# Side-chain changes in a minibinder for a DUF5648 protein

The target is a DUF5648 domain-containing protein from an unclassified Symploca, and the sequence used here may be a single domain of it.

Target sequence: MAQLPVIVPIYQYHAEDPWRYQYSTSPDIGSGWTRDGIGFFAFGKDELGVVPIYGYHATDPWRYQYSTNPNIGSGWNNDGIAFYALPNPASYTIPVYGYHAKDPWRYQYSTDPNIGVGWNNDGIAFHVFAAIPG

Starting binder, 85 residues: KITARDVKRELRELLKKVSDEFKEEVEKMLELNLLIFIHFMKDNGDVDPSSLSSSSDNSDVVFTSDEKVSDFLKYFKNESSKYFQ

Structure prediction before any mutation:
């Protein structure tokens, strides 16, 4: 029988010049990055029912995206699998929305369906488990 | 016999090893993982049905698979160990 994967923090980080965001299972991704805290909880290992979330970067300006799609097109460099998440809604799941902003062009991911002025909601990127009252 | 209360106790012992910087974060990880583990075990029929109650408190739920409990605790310890002092 398949083992239930442990749900782990996915930390959000930012860097400046240009302002940009990364997401990682690691609580420390090195100098130049400020840990903003837990963005959401997801999976650190490939298990039954989860899919890889690939990390991508582009230059000019440096910026990062995360996607279930193993090829998001020209201009994007695949950095490999960043973490694992759920491709579709299920019991006890919530969506994670992708957002972009301009000047500089940059991306965030959040379970909050509205992260404020200056951020454009690009829709649901993937799903994660969350505690539901009752 | 192993209850959800026993599992929570074991998880909280691991929490004592976590650095002060990450304690609140790992506690949130503990709470979410325990909740999902209990539901997983119920869905797989790995609980004693006589231990189920009308209460929303799952502390008295009795698990019938020692192997799955052991695997969950080991897996949680491995994932939380990156936060140890």

The site combines target strand residues, including Pro9, Tyr11, Arg35, Ile38, Phe41 and Phe129, with loop residues such as Leu4 through Val8, Pro27, Lys45 and Tyr92. The binder faces it with its second and third helices.

All structures and binding outcomes here come from computation, not measurement. Each candidate is built on the working design, the best so far, and compared with it.

## His39 to Leu and Asn78 to Glu

With His39 to Leu and Asn78 to Glu, predicted binding is greatly improved. On helix 2, histidine hydrogen-bonds to target Tyr92 and rests against it, whereas leucine offers the ring a purely nonpolar surface. On helix 3, asparagine has no steady partner, but the longer, negatively charged glutamate forms a salt bridge with target Lys45. Either change could account for the gain, and both enter the working design.

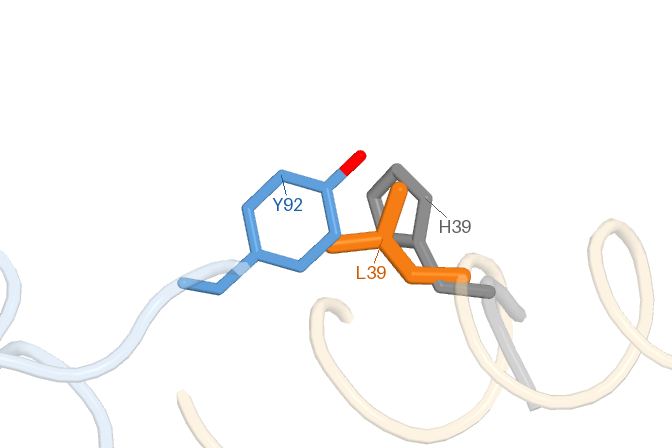
His39 to Leu beside target Tyr92, with the old side chain gray, the new one orange and the target blue. The close-ups each come from a single predicted structure, whose polar contacts are dashed; the text follows the consensus of the predictions, so the two can differ.

## Phe22 to Ala, Glu25 to His and Phe40 to Ile

The variant with Phe22 to Ala, Glu25 to His and Phe40 to Ile is expected to bind much more weakly than the working design. Originally, position 22 lies against target Pro27 and Arg35, position 25 hydrogen-bonds to target Tyr11, and position 40 covers target Met1 and Leu4. The candidate cannot be placed reliably, perhaps because helix 2 loses support at several points.

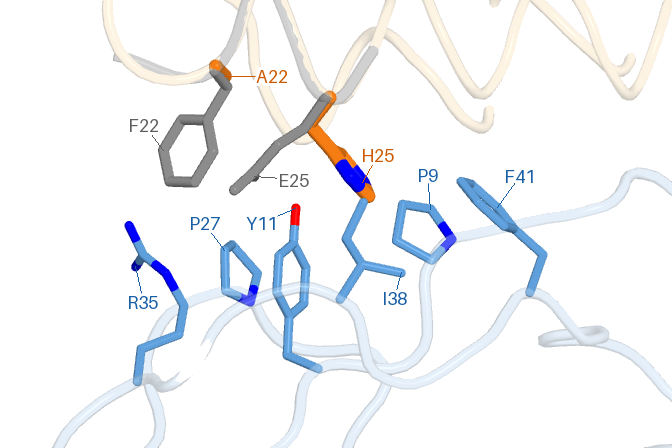
Glu25 to His and Phe22 to Ala, overlaid on the earlier pose near target Tyr11, Pro27 and Arg35.

## Asn33 to Phe

Asn33 to Phe is flagged for a large loss of predicted affinity. The helix 2 asparagine hydrogen-bonds to the backbone of target Ile7. Phenylalanine is bulkier and its ring cannot make that bond, which may explain why no dependable complex emerges.

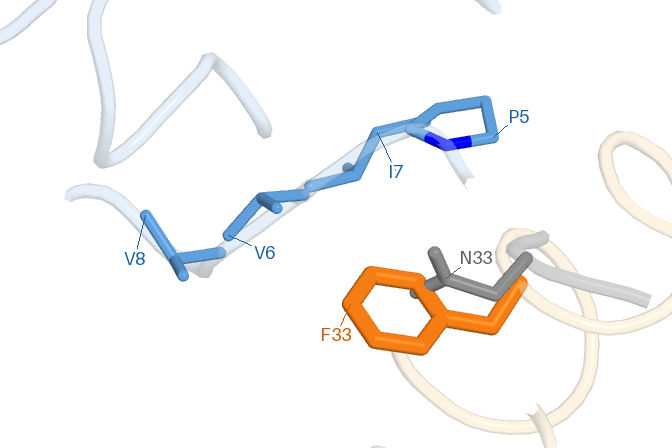
Asn33 to Phe beside target Pro5 through Val8.

## Asn33 to Met and Leu39 to Ile

If Asn33 to Met and Leu39 to Ile go ahead, the working design is expected to remain far the better binder. The candidate's placement is uncertain. Methionine is flexible but lacks the amide that bonds to target Ile7, suggesting that polarity matters here, though isoleucine's branching beside target Tyr92 could also contribute.

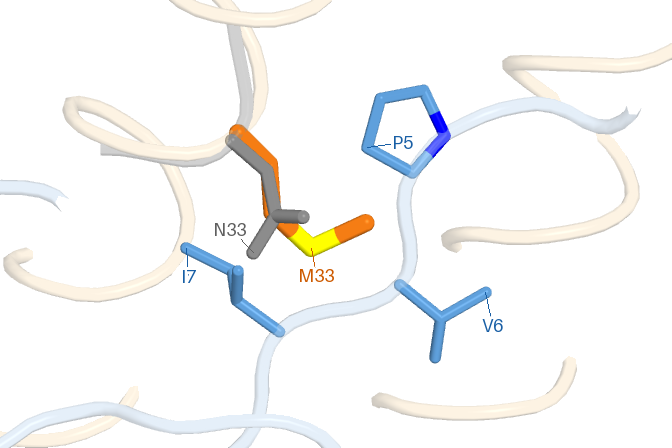
Asn33 to Met beside target Pro5, Val6 and Ile7.

## Lys68 to Leu

Under Lys68 to Leu, modelled binding is impaired. The helix 3 lysine only grazes target Met1, and leucine finds no lasting partner, while binder Tyr75 gains contact with target Val6. These small shifts do not explain the loss.

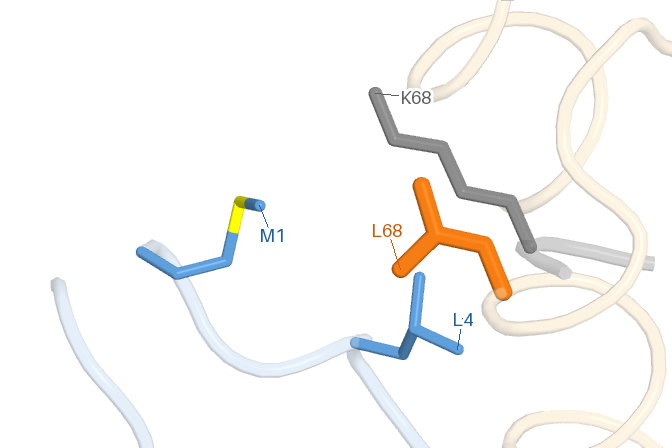
Lys68 to Leu with target Met1 and Leu4.

## Ile36 to Ala, Leu39 to Met and Tyr75 to Ile

The candidate carrying Ile36 to Ala, Leu39 to Met and Tyr75 to Ile is predicted to bind more weakly than the working design. On helix 2, alanine still touches target Phe129 but no longer reaches Ile7, and methionine stays against target Tyr92. On helix 3, position 75 trades a hydrogen bond with target Gln3 for contact with Val6. Binder Lys82 also loses its bond to the target Thr25 backbone. No single mutation can be blamed.

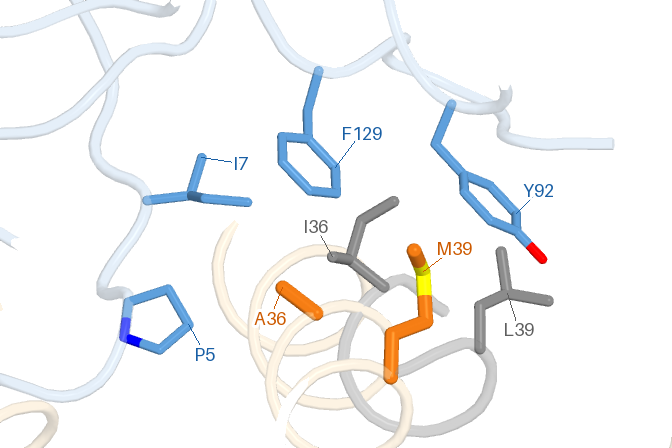
Ile36 to Ala and Leu39 to Met near target Ile7, Tyr92 and Phe129.

## Phe40 to Tyr and Tyr75 to Ile

For Phe40 to Tyr with Tyr75 to Ile, the prediction signals an affinity loss. With its added hydroxyl, the ring at 40 meets target Leu4 and Pro5 instead of Met1 and Leu4. Position 75 again exchanges target Gln3 for Val6. Isoleucine there is common to this candidate and the previous one, but neither isolates it.

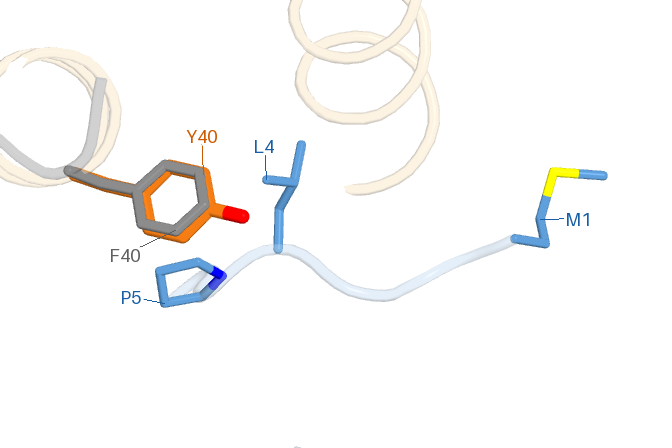
Phe40 to Tyr beside target Met1, Leu4 and Pro5.

## Glu31 to Asn and Tyr83 to Arg

If Glu31 to Asn and Tyr83 to Arg are made, the working design remains the better predicted binder. Position 31, on helix 2, has no steady target contact either way. The helix 3 tyrosine lies against target Tyr11 and Pro27 and hydrogen-bonds to the former, while arginine moves to target Val8. The salt bridge from binder Glu78 also disappears, so the cost may come from a resettling of helix 3.

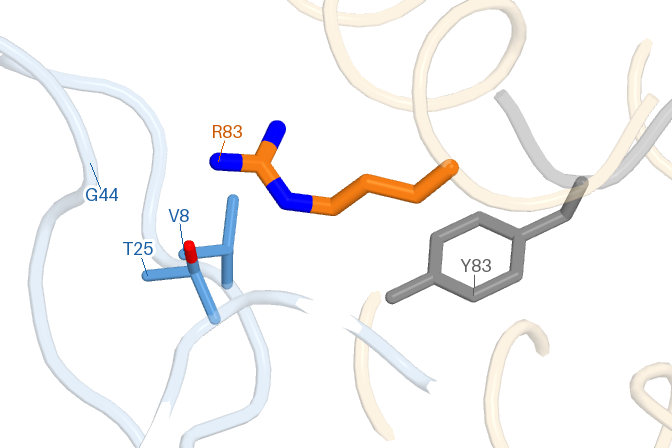
Tyr83 to Arg near target Val8 and Thr25, with the old binder overlaid on the new pose.

## Glu78 to Gln and Glu79 to Leu

With Glu78 to Gln and Glu79 to Leu, computed binding is severely impaired. Both helix 3 glutamates form salt bridges with target Lys45, and the one at 79 also lies across target Val6 and Val8. Removing both negative charges plausibly explains why the candidate finds no convincing position.

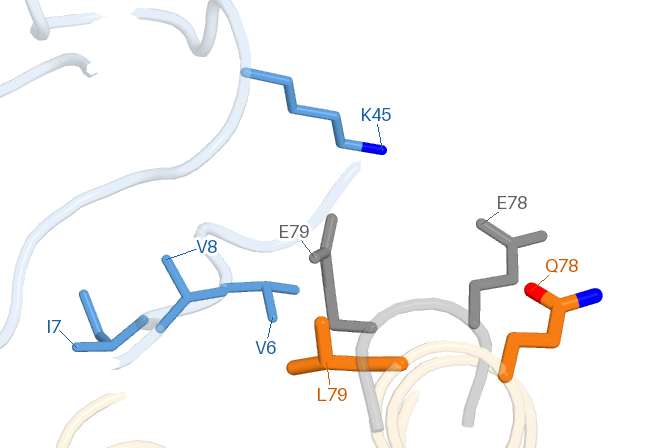
Glu78 to Gln and Glu79 to Leu near target Val6, Val8 and Lys45.

## Met29 to Arg, Glu79 to Met and Tyr83 to Phe

The variant combining Met29 to Arg, Glu79 to Met and Tyr83 to Phe is expected to bind far more weakly. Its geometry is unreliable, so only the old contacts offer clues. Arginine puts a charge where the helix 2 methionine meets nonpolar target Val8 and Pro9. The other mutations remove a charge facing target Lys45 and a hydroxyl facing target Tyr11.

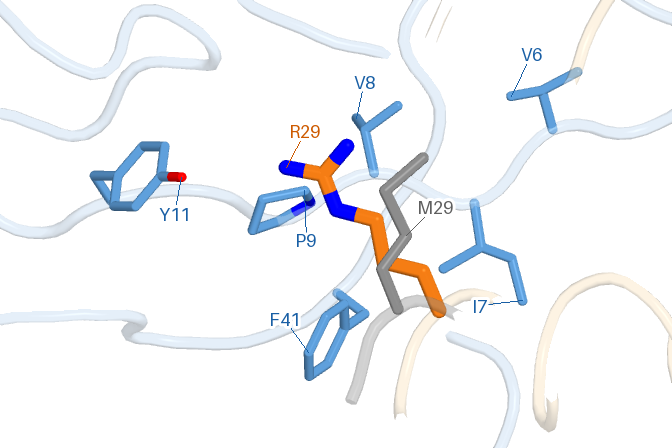
Met29 to Arg near target Val8, Pro9 and Phe41.

## Met29 to Phe

Met29 to Phe draws a flag for a steep drop in predicted affinity. The side chain stays hydrophobic, yet no trustworthy complex results. Methionine can bend to fit target Val8 and Pro9, and a broad, rigid ring probably cannot. Shape seems to count here as well as hydrophobicity.

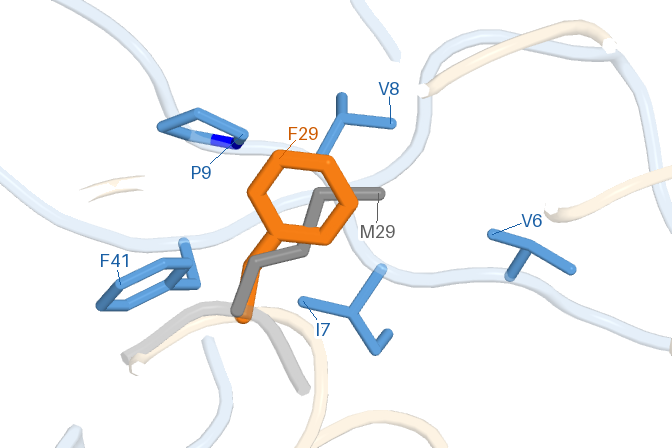
Met29 to Phe near target Ile7, Val8, Pro9 and Phe41.

## Tyr75 to Asn and Glu79 to Trp

Should Tyr75 to Asn and Glu79 to Trp go ahead, the working design is predicted to be much the stronger binder. The new contacts cannot be read with confidence. Asparagine may be too short to reach target Gln3 as tyrosine does, while tryptophan gives up a salt bridge with target Lys45 and may crowd Val6 and Val8.

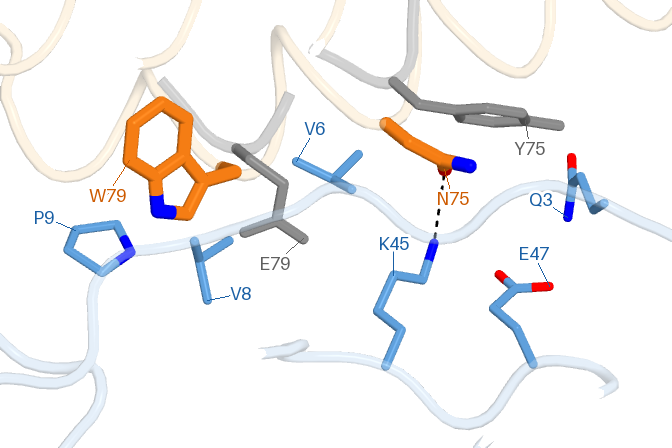
Tyr75 to Asn and Glu79 to Trp near target Gln3, Val6, Val8 and Lys45.

## Phe22 to Ile and Leu39 to Phe

Under Phe22 to Ile and Leu39 to Phe, predicted binding is greatly impaired. Position 39 stays against target Tyr92, but position 22 leaves target Pro27 and Arg35 for Tyr11. Binder Glu25 loses both its hydrogen bond and its packing with that tyrosine. This rearrangement is a plausible cause, although the larger ring at 39 may share responsibility.

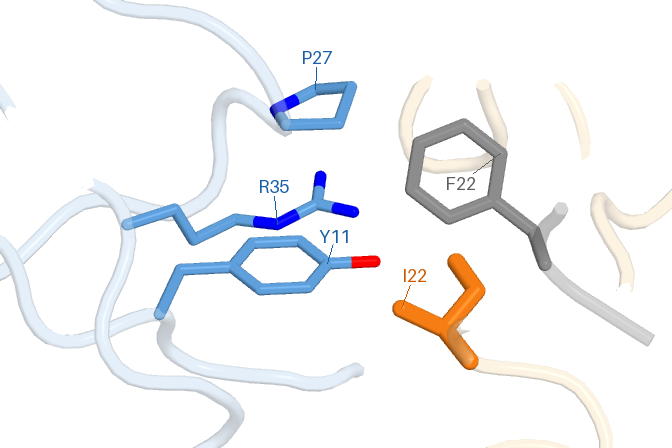
Phe22 to Ile among target Tyr11, Pro27 and Arg35.

## Asn33 to Tyr and Ile36 to Leu

The candidate with Asn33 to Tyr and Ile36 to Leu is expected to show much weaker binding. Its position on the target is unresolved. Leucine preserves the nonpolar character facing target Ile7 and Phe129, so suspicion falls on tyrosine, which, like phenylalanine and methionine, removes the small amide bonded to the target backbone.

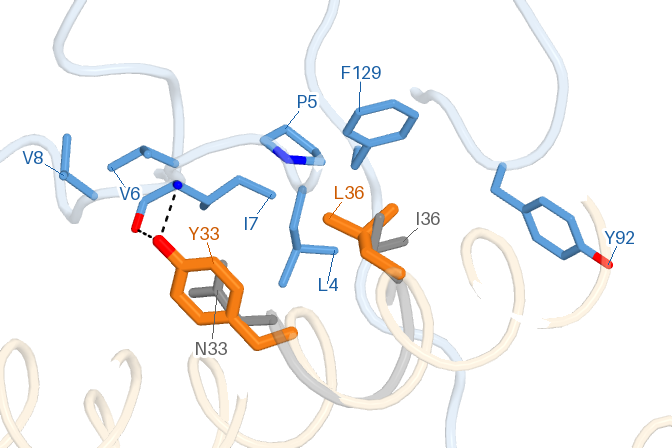
Asn33 to Tyr and Ile36 to Leu near target Val6, Ile7 and Phe129.

## Glu79 to Asp and Tyr83 to Gln

Glu79 to Asp with Tyr83 to Gln is flagged for a large computed affinity loss. Aspartate keeps the salt bridge with target Lys45 but no longer reaches Val8. Glutamine leaves target Pro27 for Val8 and Pro9, and makes a backbone hydrogen bond with target Tyr11. Binder Glu25 meanwhile loses its hold on that tyrosine, suggesting that changes on helix 3 can unsettle helix 2.

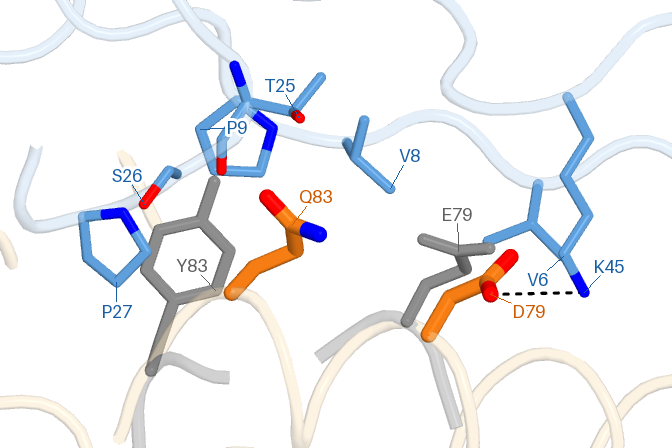
Glu79 to Asp and Tyr83 to Gln near target Val8, Pro9 and Lys45, with the old binder overlaid on the new pose.

## Ile36 to Met, Glu79 to Phe and Tyr83 to Met

If Ile36 to Met, Glu79 to Phe and Tyr83 to Met are made, the working design keeps a wide lead in predicted binding. Position 36 adds contact with target Pro5, position 79 touches target Lys45 without a salt bridge, and position 83 shifts to target Val8 and Pro9. Once more, binder Phe22 loses target Pro27 and binder Glu25 loses target Tyr11. The new nonpolar contacts apparently do not compensate.

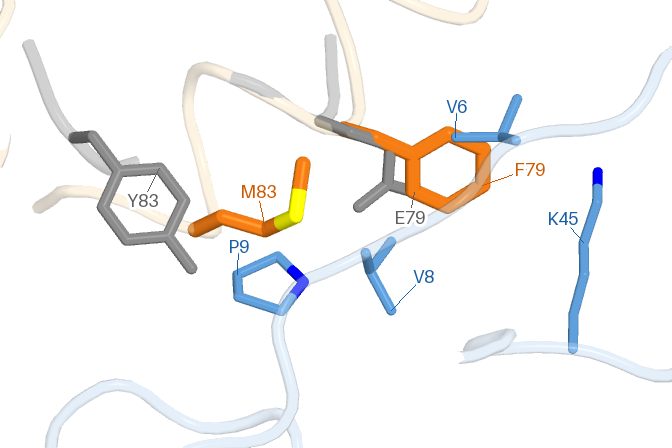
Glu79 to Phe and Tyr83 to Met near target Val6, Val8, Pro9 and Lys45, with the old binder overlaid on the new pose.

## Glu25 to Asp

With Glu25 to Asp, modelled binding is greatly improved. Like glutamate, aspartate hydrogen-bonds to target Tyr11 and sits against it and Ile38. Binder Phe22 now touches that tyrosine too, while binder Tyr83 loses its hydrogen bond to it. Being one methylene shorter, the acid may let helix 2 settle closer with less flexibility to surrender. The mutation joins the working design.

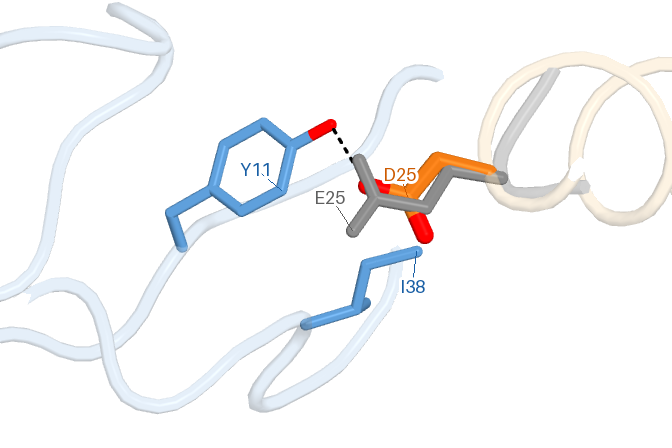
Glu25 to Asp beside target Tyr11 and Ile38.

## Asp25 to Met and Asp43 to Trp

The variant with Asp25 to Met and Asp43 to Trp is predicted to bind far more weakly than the updated working design. Methionine touches target Pro9 and Ile38 but gives up the hydrogen bond to Tyr11. Farther along helix 2, the aspartate at 43 bonds to target Tyr92, whereas tryptophan makes no consistent contact. Losing either bond could be costly, and both aspartates are retained.

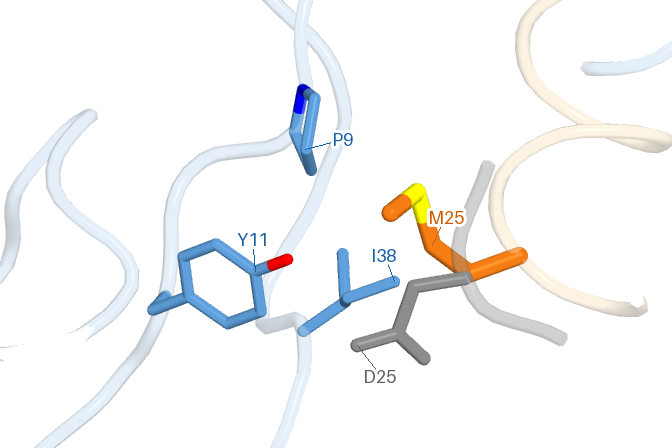
Asp25 to Met near target Pro9, Tyr11 and Ile38.

## Ile36 to Ala, Tyr75 to Ala and Phe76 to Met

For Ile36 to Ala, Tyr75 to Ala and Phe76 to Met, the prediction signals an affinity gain. Position 36 lets go of target Leu4, Ile7 and Tyr92 and keeps Phe129, which binder Leu32 and Leu39 now also reach. Position 75 loses its bond to target Gln3 and only brushes Val6. Next to it on helix 3, methionine settles against that valine, which phenylalanine hardly met.

Trimming bulk may let the helices seat better. Ile36 to Ala also appears in an earlier, lower-ranked candidate, so the credit belongs to the combination. All three mutations are kept.

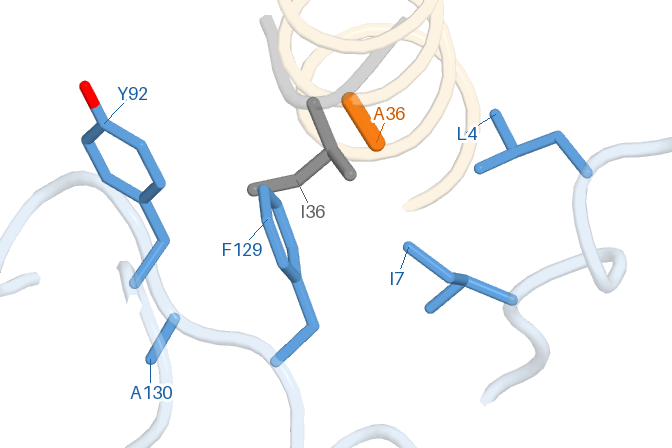
Ile36 to Ala among target Leu4, Ile7, Tyr92 and Phe129.

## The resulting design

The best design overall carries Glu25 to Asp, Ile36 to Ala, His39 to Leu, Tyr75 to Ala, Phe76 to Met and Asn78 to Glu. Its interface is modelled with confidence, and its predicted binding is far better than the starting binder's.

Final sequence: KITARDVKRELRELLKKVSDEFKEDVEKMLELNLLAFILFMKDNGDVDPSSLSSSSDNSDVVFTSDEKVSDFLKAMKEESSKYFQ

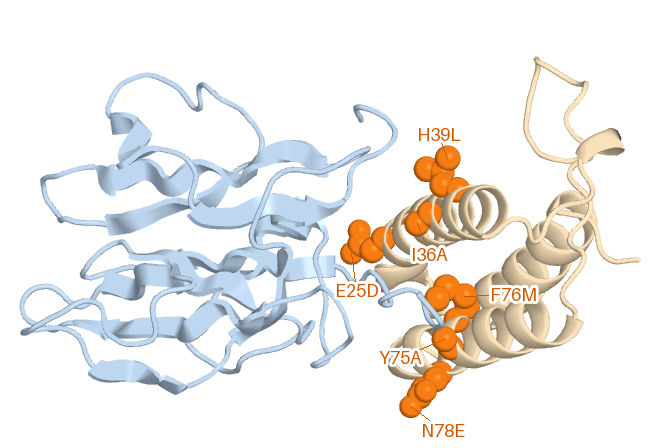
The final complex, with the target pale blue, the binder pale orange and side chains that differ from the start as orange spheres.

## What this target wants from a binder

Along binder helix 2, the predictions favor a nonpolar face with small, well-placed polar groups. Flexible Met29 fits target Val8 and Pro9, while binder Leu32, Ala36 and Leu39 gather around target Phe129, the last also covering Tyr92. Binder Phe22 presents a ring to target Tyr11, Pro27 and Arg35. The clearest polar preferences, each supported by a single mutation, are a short acid at 25 for target Tyr11 and asparagine at 33 for the target Ile7 backbone.

On helix 3, where the evidence comes mostly from combined mutations, they favor glutamates at 78 and 79 near target Lys45, alanine at 75 with methionine at 76 over target Val6, and tyrosine at 83 against target Pro27. That tyrosine's packing appears to matter more than its hydrogen bond, which the final design lacks.

The predictions argue against large side chains at binder position 33, a rigid ring at 29, neutralizing both acids near target Lys45, and any change that pulls position 25 away from target Tyr11.